# Varying the interface of a minibinder against HybG

The target was the bacterial hydrogenase maturation factor HybG: MCLSIPSQVVQLHPEDNCVTVDTLGVQRRVSCMLLEEPLNIGDYVLLHIGFVMSKIDEEEAQASLESFRQMVALMPDQDILPC

The starting design was a 94-residue minibinder: SRRAQYEEDKAILEKTIRKVARKLKDAGYTKASEQVLKMLEEQIDDPNFDMDKFRSDIENIIKEHGVTSPKELRDLEELLQHAKLAYNEMMALQ

Predicted structure:
Amino acid sequence: MCLSIPSQVVQLHPEDNCVTVDTLGVQRRVSCMLLEEPLNIGDYVLLHIGFVMSKIDEEEAQASLESFRQMVALMPDQDILPC
Amino acid sequence: SRRAQYEEDKAILEKTIRKVARKLKDAGYTKASEQVLKMLEEQIDDPNFDMDKFRSDIENIIKEHGVTSPKELRDLEELLQHAKLAYNEMMALQ
Repeated sequence: MCLSIPSQVVQLHPEDNCVTVDTLGVQRRVSCMLLEEPLNIGDYVLLHIGFVMSKIDEEEAQASLESFRQMVALMPDQDILPC
Repeated sequence: SRRAQYEEDKAILEKTIRKVARKLKDAGYTKASEQVLKMLEEQIDDPNFDMDKFRSDIENIIKEHGVTSPKELRDLEELLQHAKLAYNEMMALQ
């Protein structure tokens, strides 16, 4: 049900321990309080309930996004919810 | 799988409460931090675990130890809310 679609960091908010991420064109502000390493603009992350849970490298992120795009192309009526 | 997601949410709940304890310790509230960790260890595997009471007890510990920084209180409450949401996902998977 819940897909771990990679998100990309587009803005840092260090004063609030937050970042803005882009997930498939939708931007949202999420917390970094649980992540044990620094984030930079352009980093790819996995989210859970409004929190950054981990970083993933760009190659893994692009492969995951391509797999997601292929899946959606086969099932265009599917509602896909980021986790 | 549902079991893998349940274990992931449980790990997130535990990690989040340990972060609450760590923030309390880093702010100088070592006894409050130890109390939170002890509660976690004693209660997380209890079949009668009551997340609302658990959260309320942590909020009381924070209050009793005189945590007054508005930013620190906001951060702690945000973490407690996240823990509640992870718990809610765990219950939806059972």

The site on HybG was largely hydrophobic, with H48, F51 and M53 on strands and M33, L34 and I49 in loops. The binder faced it with two helices. Helix 1 presented D9, I12 and K19, while helix 4 presented D75, E78, L79, H82, L85 and E89.

Every structure and every effect on binding described here was computed, and none was measured. Each candidate carried one mutation in the binder and was compared with the parent sequence, meaning the best design up to that point.

## 1. D75Y

The binder's D75, on helix 4, lay against M33 of the target. With tyrosine in its place, predicted affinity fell sharply, and the parent sequence was kept. The candidate could not be placed on HybG with confidence. A large aromatic ring may have been a poor fit where a short, charged side chain had sat.

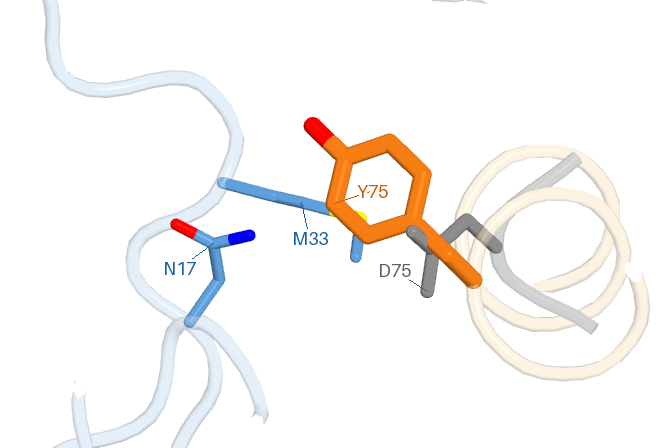
D75Y is shown near target N17 and M33, with the old side chain in gray, the new one in orange and the target's residues in blue. The close-ups each come from a single predicted structure, whose polar contacts are dashed; the text goes by what most predictions agree on, which may be fewer bonds.

## 2. K19V

On helix 1, K19 rested against the target's L34 and was changed to valine. Predicted affinity rose, and K19V entered the parent sequence. Valine kept the L34 contact, the binder's T16 also reached that leucine, and its H82 gained a hydrogen bond to target H48. A nonpolar side chain probably suited the leucine better than one ending in a charge.

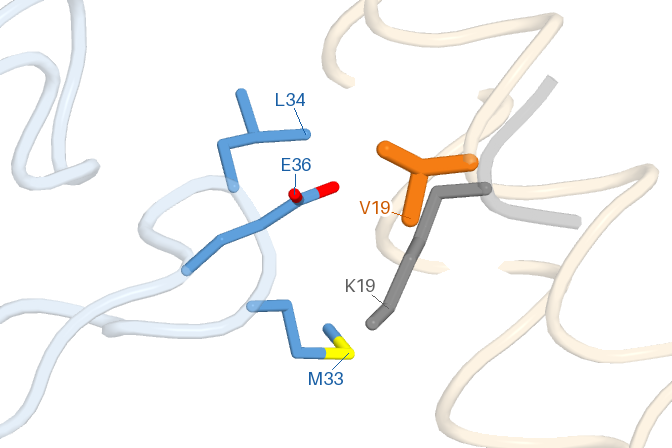
K19V is shown with target M33, L34 and E36.

## 3. E78P

Proline replaced E78, a helix 4 residue that touched the target's M33 and F51. Predicted affinity was far lower, and the mutation was dropped. No reliable bound arrangement emerged. Proline lacks the backbone amide hydrogen that a helix needs, so it probably distorted the segment carrying much of the interface.

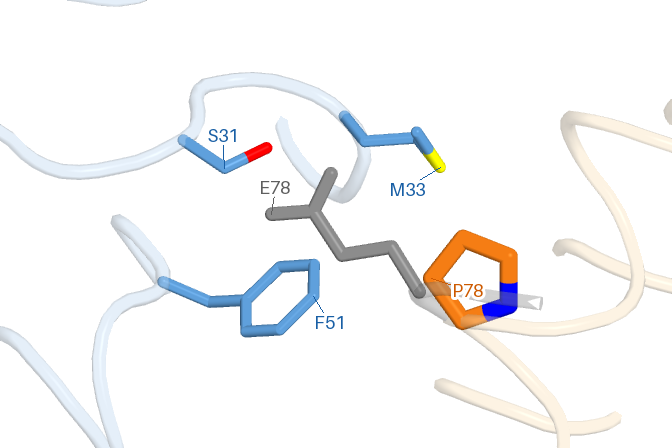
E78P appears beside target S31, M33 and F51.

## 4. Q5L

Q5, early in helix 1, had no consistent contact with HybG. Changing it to leucine gave higher predicted affinity, and the parent sequence became Q5L/K19V. The leucine settled against the target's M1, although the binder's E89 lost its contact with target I49. The gain plausibly came from extending the hydrophobic interface to a nearby methionine.

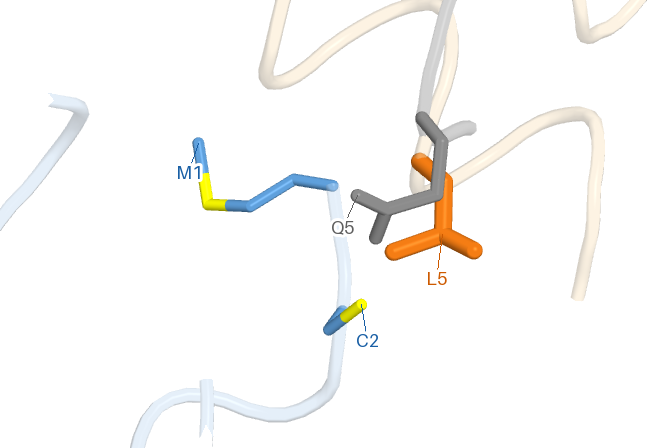
Q5L is drawn with target M1 and C2.

## 5. H82V

This candidate put valine in place of H82 on helix 4. The histidine had hydrogen-bonded to both the backbone and side chain of target H48, while lying against that residue and F51. Predicted affinity fell steeply, so histidine stayed. The modelled complex was uncertain, but valine's side chain cannot form hydrogen bonds, which offered a likely explanation.

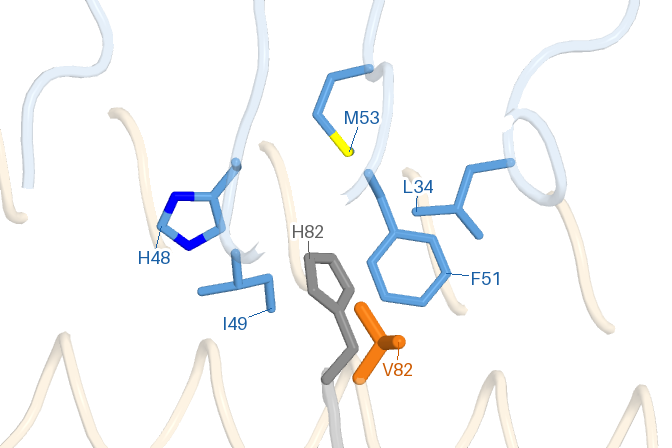
H82V is shown among target L34, H48, I49, F51 and M53.

## 6. D75Y

Tyrosine was introduced at position 75 of the Q5L/K19V parent sequence, where aspartate still touched the target's M33. Predicted affinity was again much lower, and the candidate was set aside. As before, there was no dependable binding geometry. The two helix 1 mutations evidently did not offset the cost of tyrosine on helix 4.

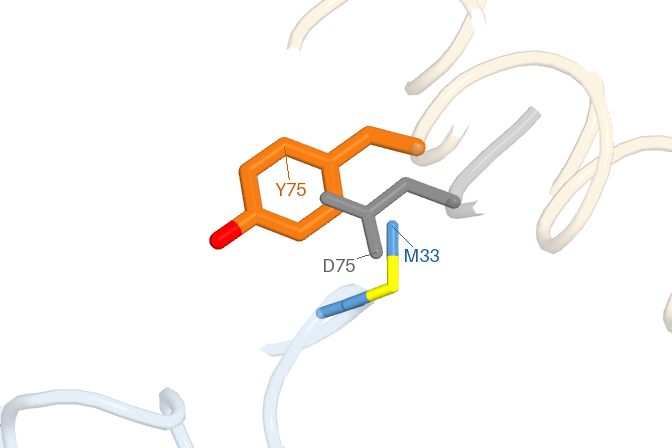
D75Y appears next to target M33.

## 7. E89H

Near the end of helix 4, E89 lay against the target's H48 in the parent sequence and formed a hydrogen bond with it. Mutation to histidine brought a large fall in predicted affinity and was not retained. The binder's position on HybG became unclear. A carboxylate may have been a better partner for the target histidine than a second imidazole ring.

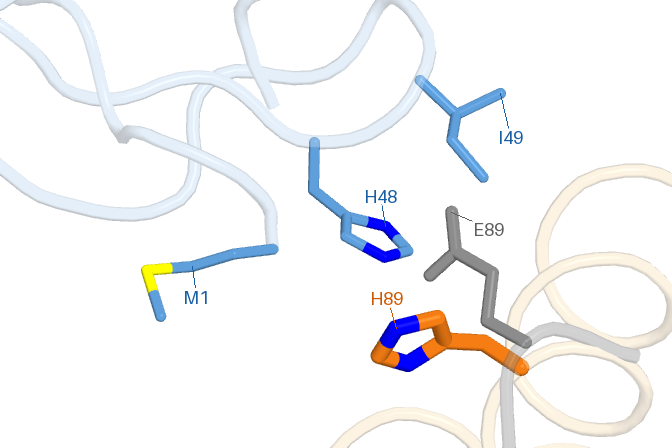
E89H is drawn with target M1, H48 and I49.

## 8. V19M

The binder's V19, in contact with target L34, was exchanged for methionine. Predicted affinity was about the same, and valine remained. The longer side chain reached target E36 as well as L34, while the binder's E78 and L79 lost touch with target F51. These changes may have cancelled out, with either nonpolar residue able to cover L34.

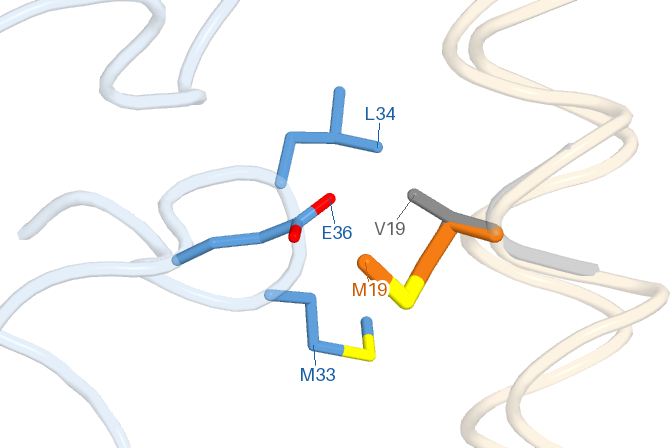
V19M is shown beside target M33, L34 and E36.

## 9. L5F

Phenylalanine took the place of L5, which sat against the target's M1. Predicted affinity held roughly level, leaving the parent sequence unchanged. The ring only grazed M1, so the contacts did not explain why it matched leucine. This end of helix 1 may have been tolerant of different hydrophobic shapes.

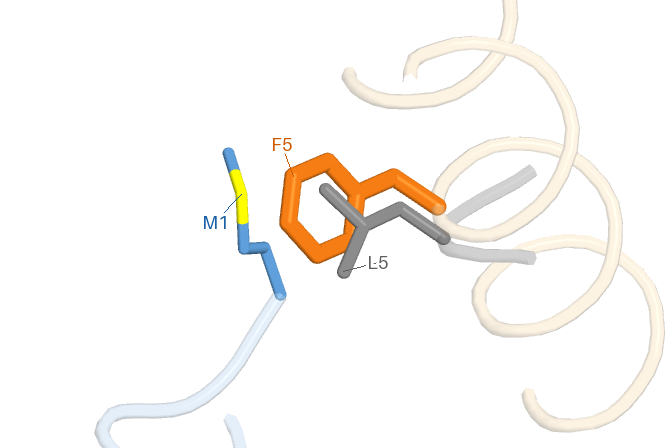
L5F appears with target M1.

## 10. E78K

This mutation reversed the charge of E78, the helix 4 neighbor of target M33 and F51. There was little change in predicted affinity, and glutamate was kept. Lysine touched the same target residues. The sign of the charge seemed unimportant, perhaps because both side chains can lay a hydrocarbon stem on the target and turn a charged tip toward water.

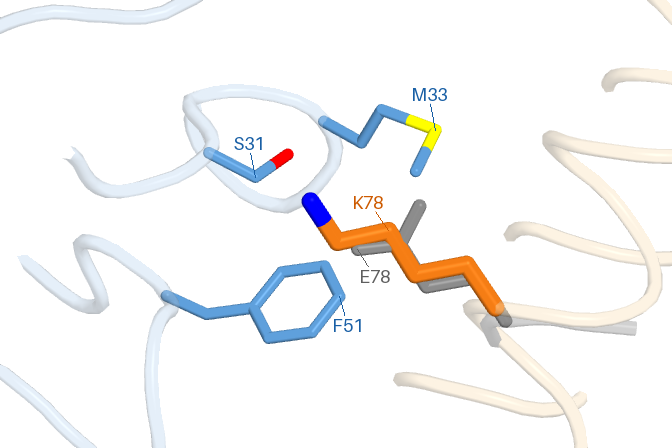
E78K is drawn near target S31, M33 and F51.

## 11. I12M

I12 on helix 1 fitted against the target's H48 and M53. When it became methionine, predicted affinity fell a long way, and the mutation was discarded. Methionine kept both partners. Elsewhere, binder K15 gained a contact with target L34 as L79 lost one, and binder H82 reached target I49. These shifts did not account for so large a fall, although isoleucine's branched, less flexible shape may have mattered.

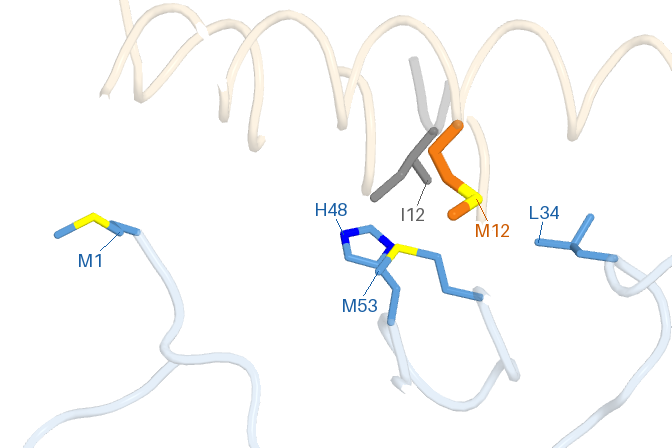
I12M is shown with target M1, L34, H48 and M53.

## 12. I12Y

The same isoleucine, against target H48 and M53, was next changed to tyrosine. This candidate had far lower predicted affinity, and I12 stayed. No convincing complex was obtained. Together with the methionine result, this suggested a closely fitted space that accepted neither a longer chain nor a bulky ring.

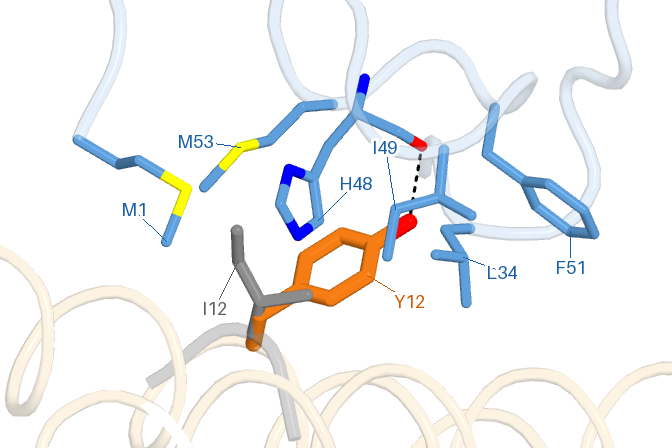
I12Y appears among target M1, L34, H48, I49, F51 and M53.

## 13. H82I

Isoleucine was substituted for H82, which hydrogen-bonded to target H48 and leaned on F51. A steep fall in predicted affinity followed, and the parent sequence stood. The candidate had no well-defined position on HybG. Like valine, isoleucine offers only a branched nonpolar surface, so the site probably depended on histidine's polar nitrogens, its flat ring or both.

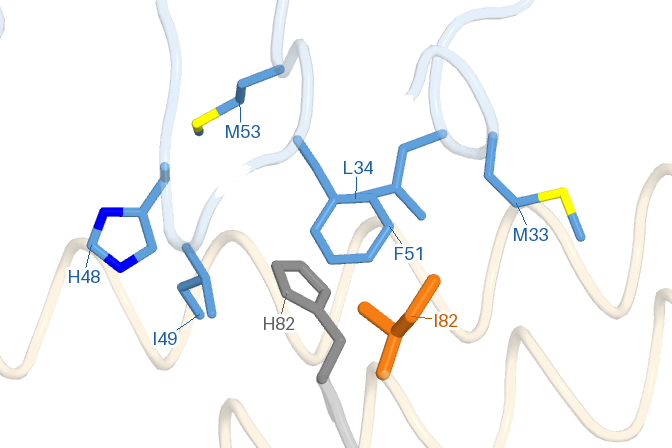
H82I is drawn with target M33, L34, H48, I49, F51 and M53.

## 14. E78M

The binder's E78, lying across target M33 and F51, was mutated to methionine. Predicted affinity was much lower, and the change was not carried forward. The complex was too uncertain for its contacts to be read. Since lysine was tolerated while methionine and proline were not, the position may have needed a charged end despite its hydrophobic neighbors.

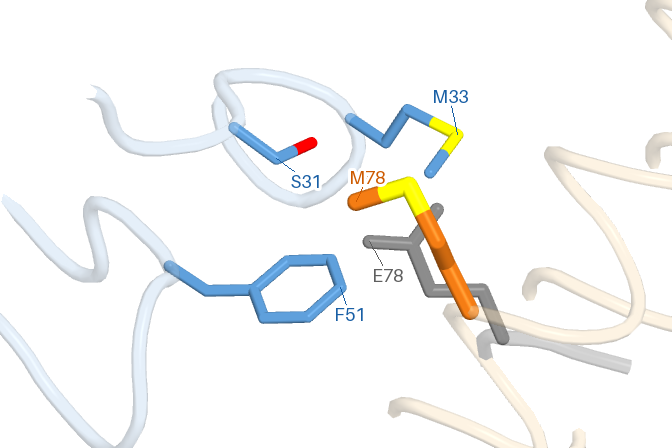
E78M is shown next to target S31, M33 and F51.

## 15. A86T

A86 on helix 4 only brushed the target's H48. With threonine there, predicted affinity rose, making Q5L/K19V/A86T the parent sequence. Threonine made fuller contact with H48, and binder H82 gained a contact with target I49, while binder T16 eased away from target L34. The slightly larger side chain probably filled space that alanine had left open.

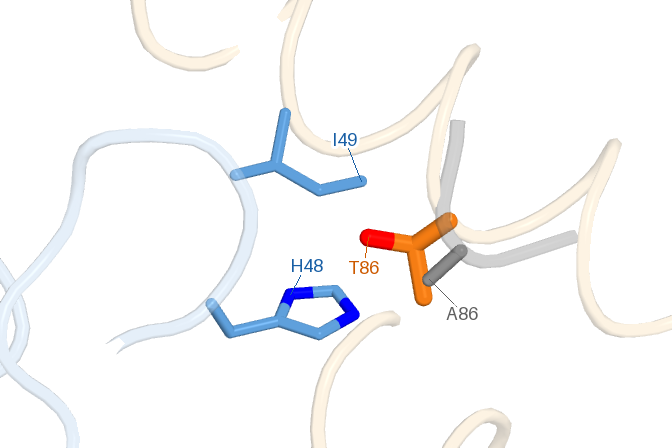
A86T appears beside target H48 and I49.

## 16. D75F

Phenylalanine replaced D75, which bordered the target's M33. Predicted affinity fell markedly, so aspartate was retained. The ring touched target D16 and M33, and binder K71 gained a hydrogen bond to the backbone of target E15, but binder E78 lost contact with target F51. As with tyrosine, aromatic bulk or the loss of charge may have cost more than any new contact supplied.

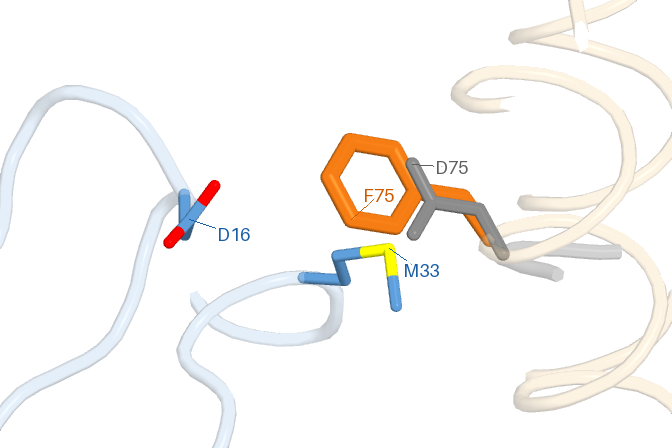
D75F is drawn with target D16 and M33.

## 17. L85F

L85 on helix 4 rested on the target's I49 and was changed to phenylalanine. Predicted affinity was essentially unchanged, and the parent sequence kept leucine. The ring also met I49, while binder L5 lost its contact with target M1. Either hydrophobic side chain seemed sufficient to cover the target isoleucine.

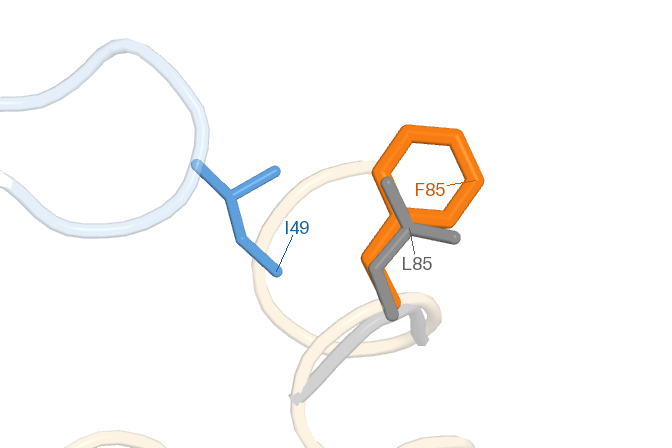
L85F is shown against target I49.

## 18. T16I

T16 on helix 1, by now in only glancing contact with target L34, became isoleucine. Predicted affinity was lower, and threonine stayed. Isoleucine did lie against L34, and binder E89 gained a contact with target H48, so the contacts left the decline unexplained.

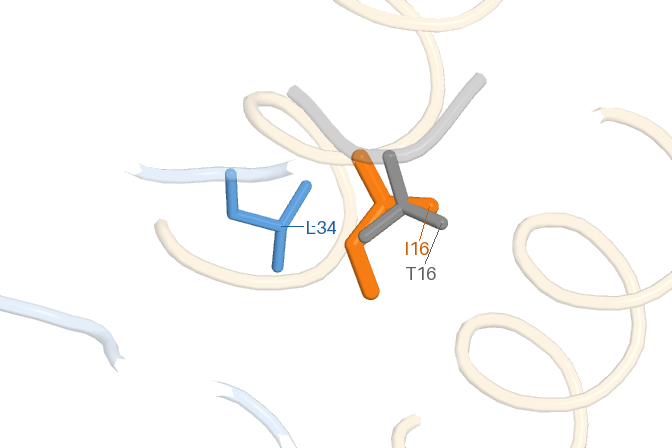
T16I appears with target L34.

## The resulting design

The best design overall was Q5L/K19V/A86T, whose predicted affinity was far higher than that of the start and whose interface was modelled with confidence.

Its sequence was: SRRALYEEDKAILEKTIRVVARKLKDAGYTKASEQVLKMLEEQIDDPNFDMDKFRSDIENIIKEHGVTSPKELRDLEELLQHAKLTYNEMMALQ

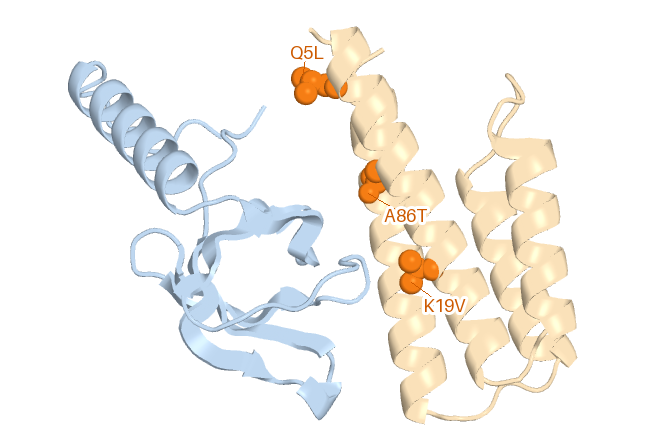
The whole final complex is shown with HybG in pale blue, the binder in pale orange and the side chains of Q5L/K19V/A86T as orange spheres.

## What HybG wanted from a binder

The predictions favored a polar center within a hydrophobic surround. At the center, the binder's H82 hydrogen-bonded to the backbone and side chain of target H48, E89 added another hydrogen bond to that histidine, and T86 fitted against it. Binder I12 supplied a compact, branched side chain against target H48 and M53.

Around this center, the favored side chains were mostly nonpolar: binder L5 on target M1, V19 on target L34, L79 across target M33, L34 and F51, and L85 on target I49. Larger hydrophobic residues at positions 5, 19 and 85 were tolerated without a predicted gain. Charged residues completed the interface, with aspartate preferred at 75 and either glutamate or lysine acceptable at 78. Binder K15 hydrogen-bonded to the backbone of target L34 and K23 touched target M33, although these two, like L79, were never varied.

The predictions argued against aromatic rings at 75, proline or methionine at 78, methionine or tyrosine at 12, branched aliphatic residues at 82, histidine at 89 and, less strongly, isoleucine at 16. They favored modest side chains that met nearby target surface while leaving the hydrogen bonds to target H48 intact.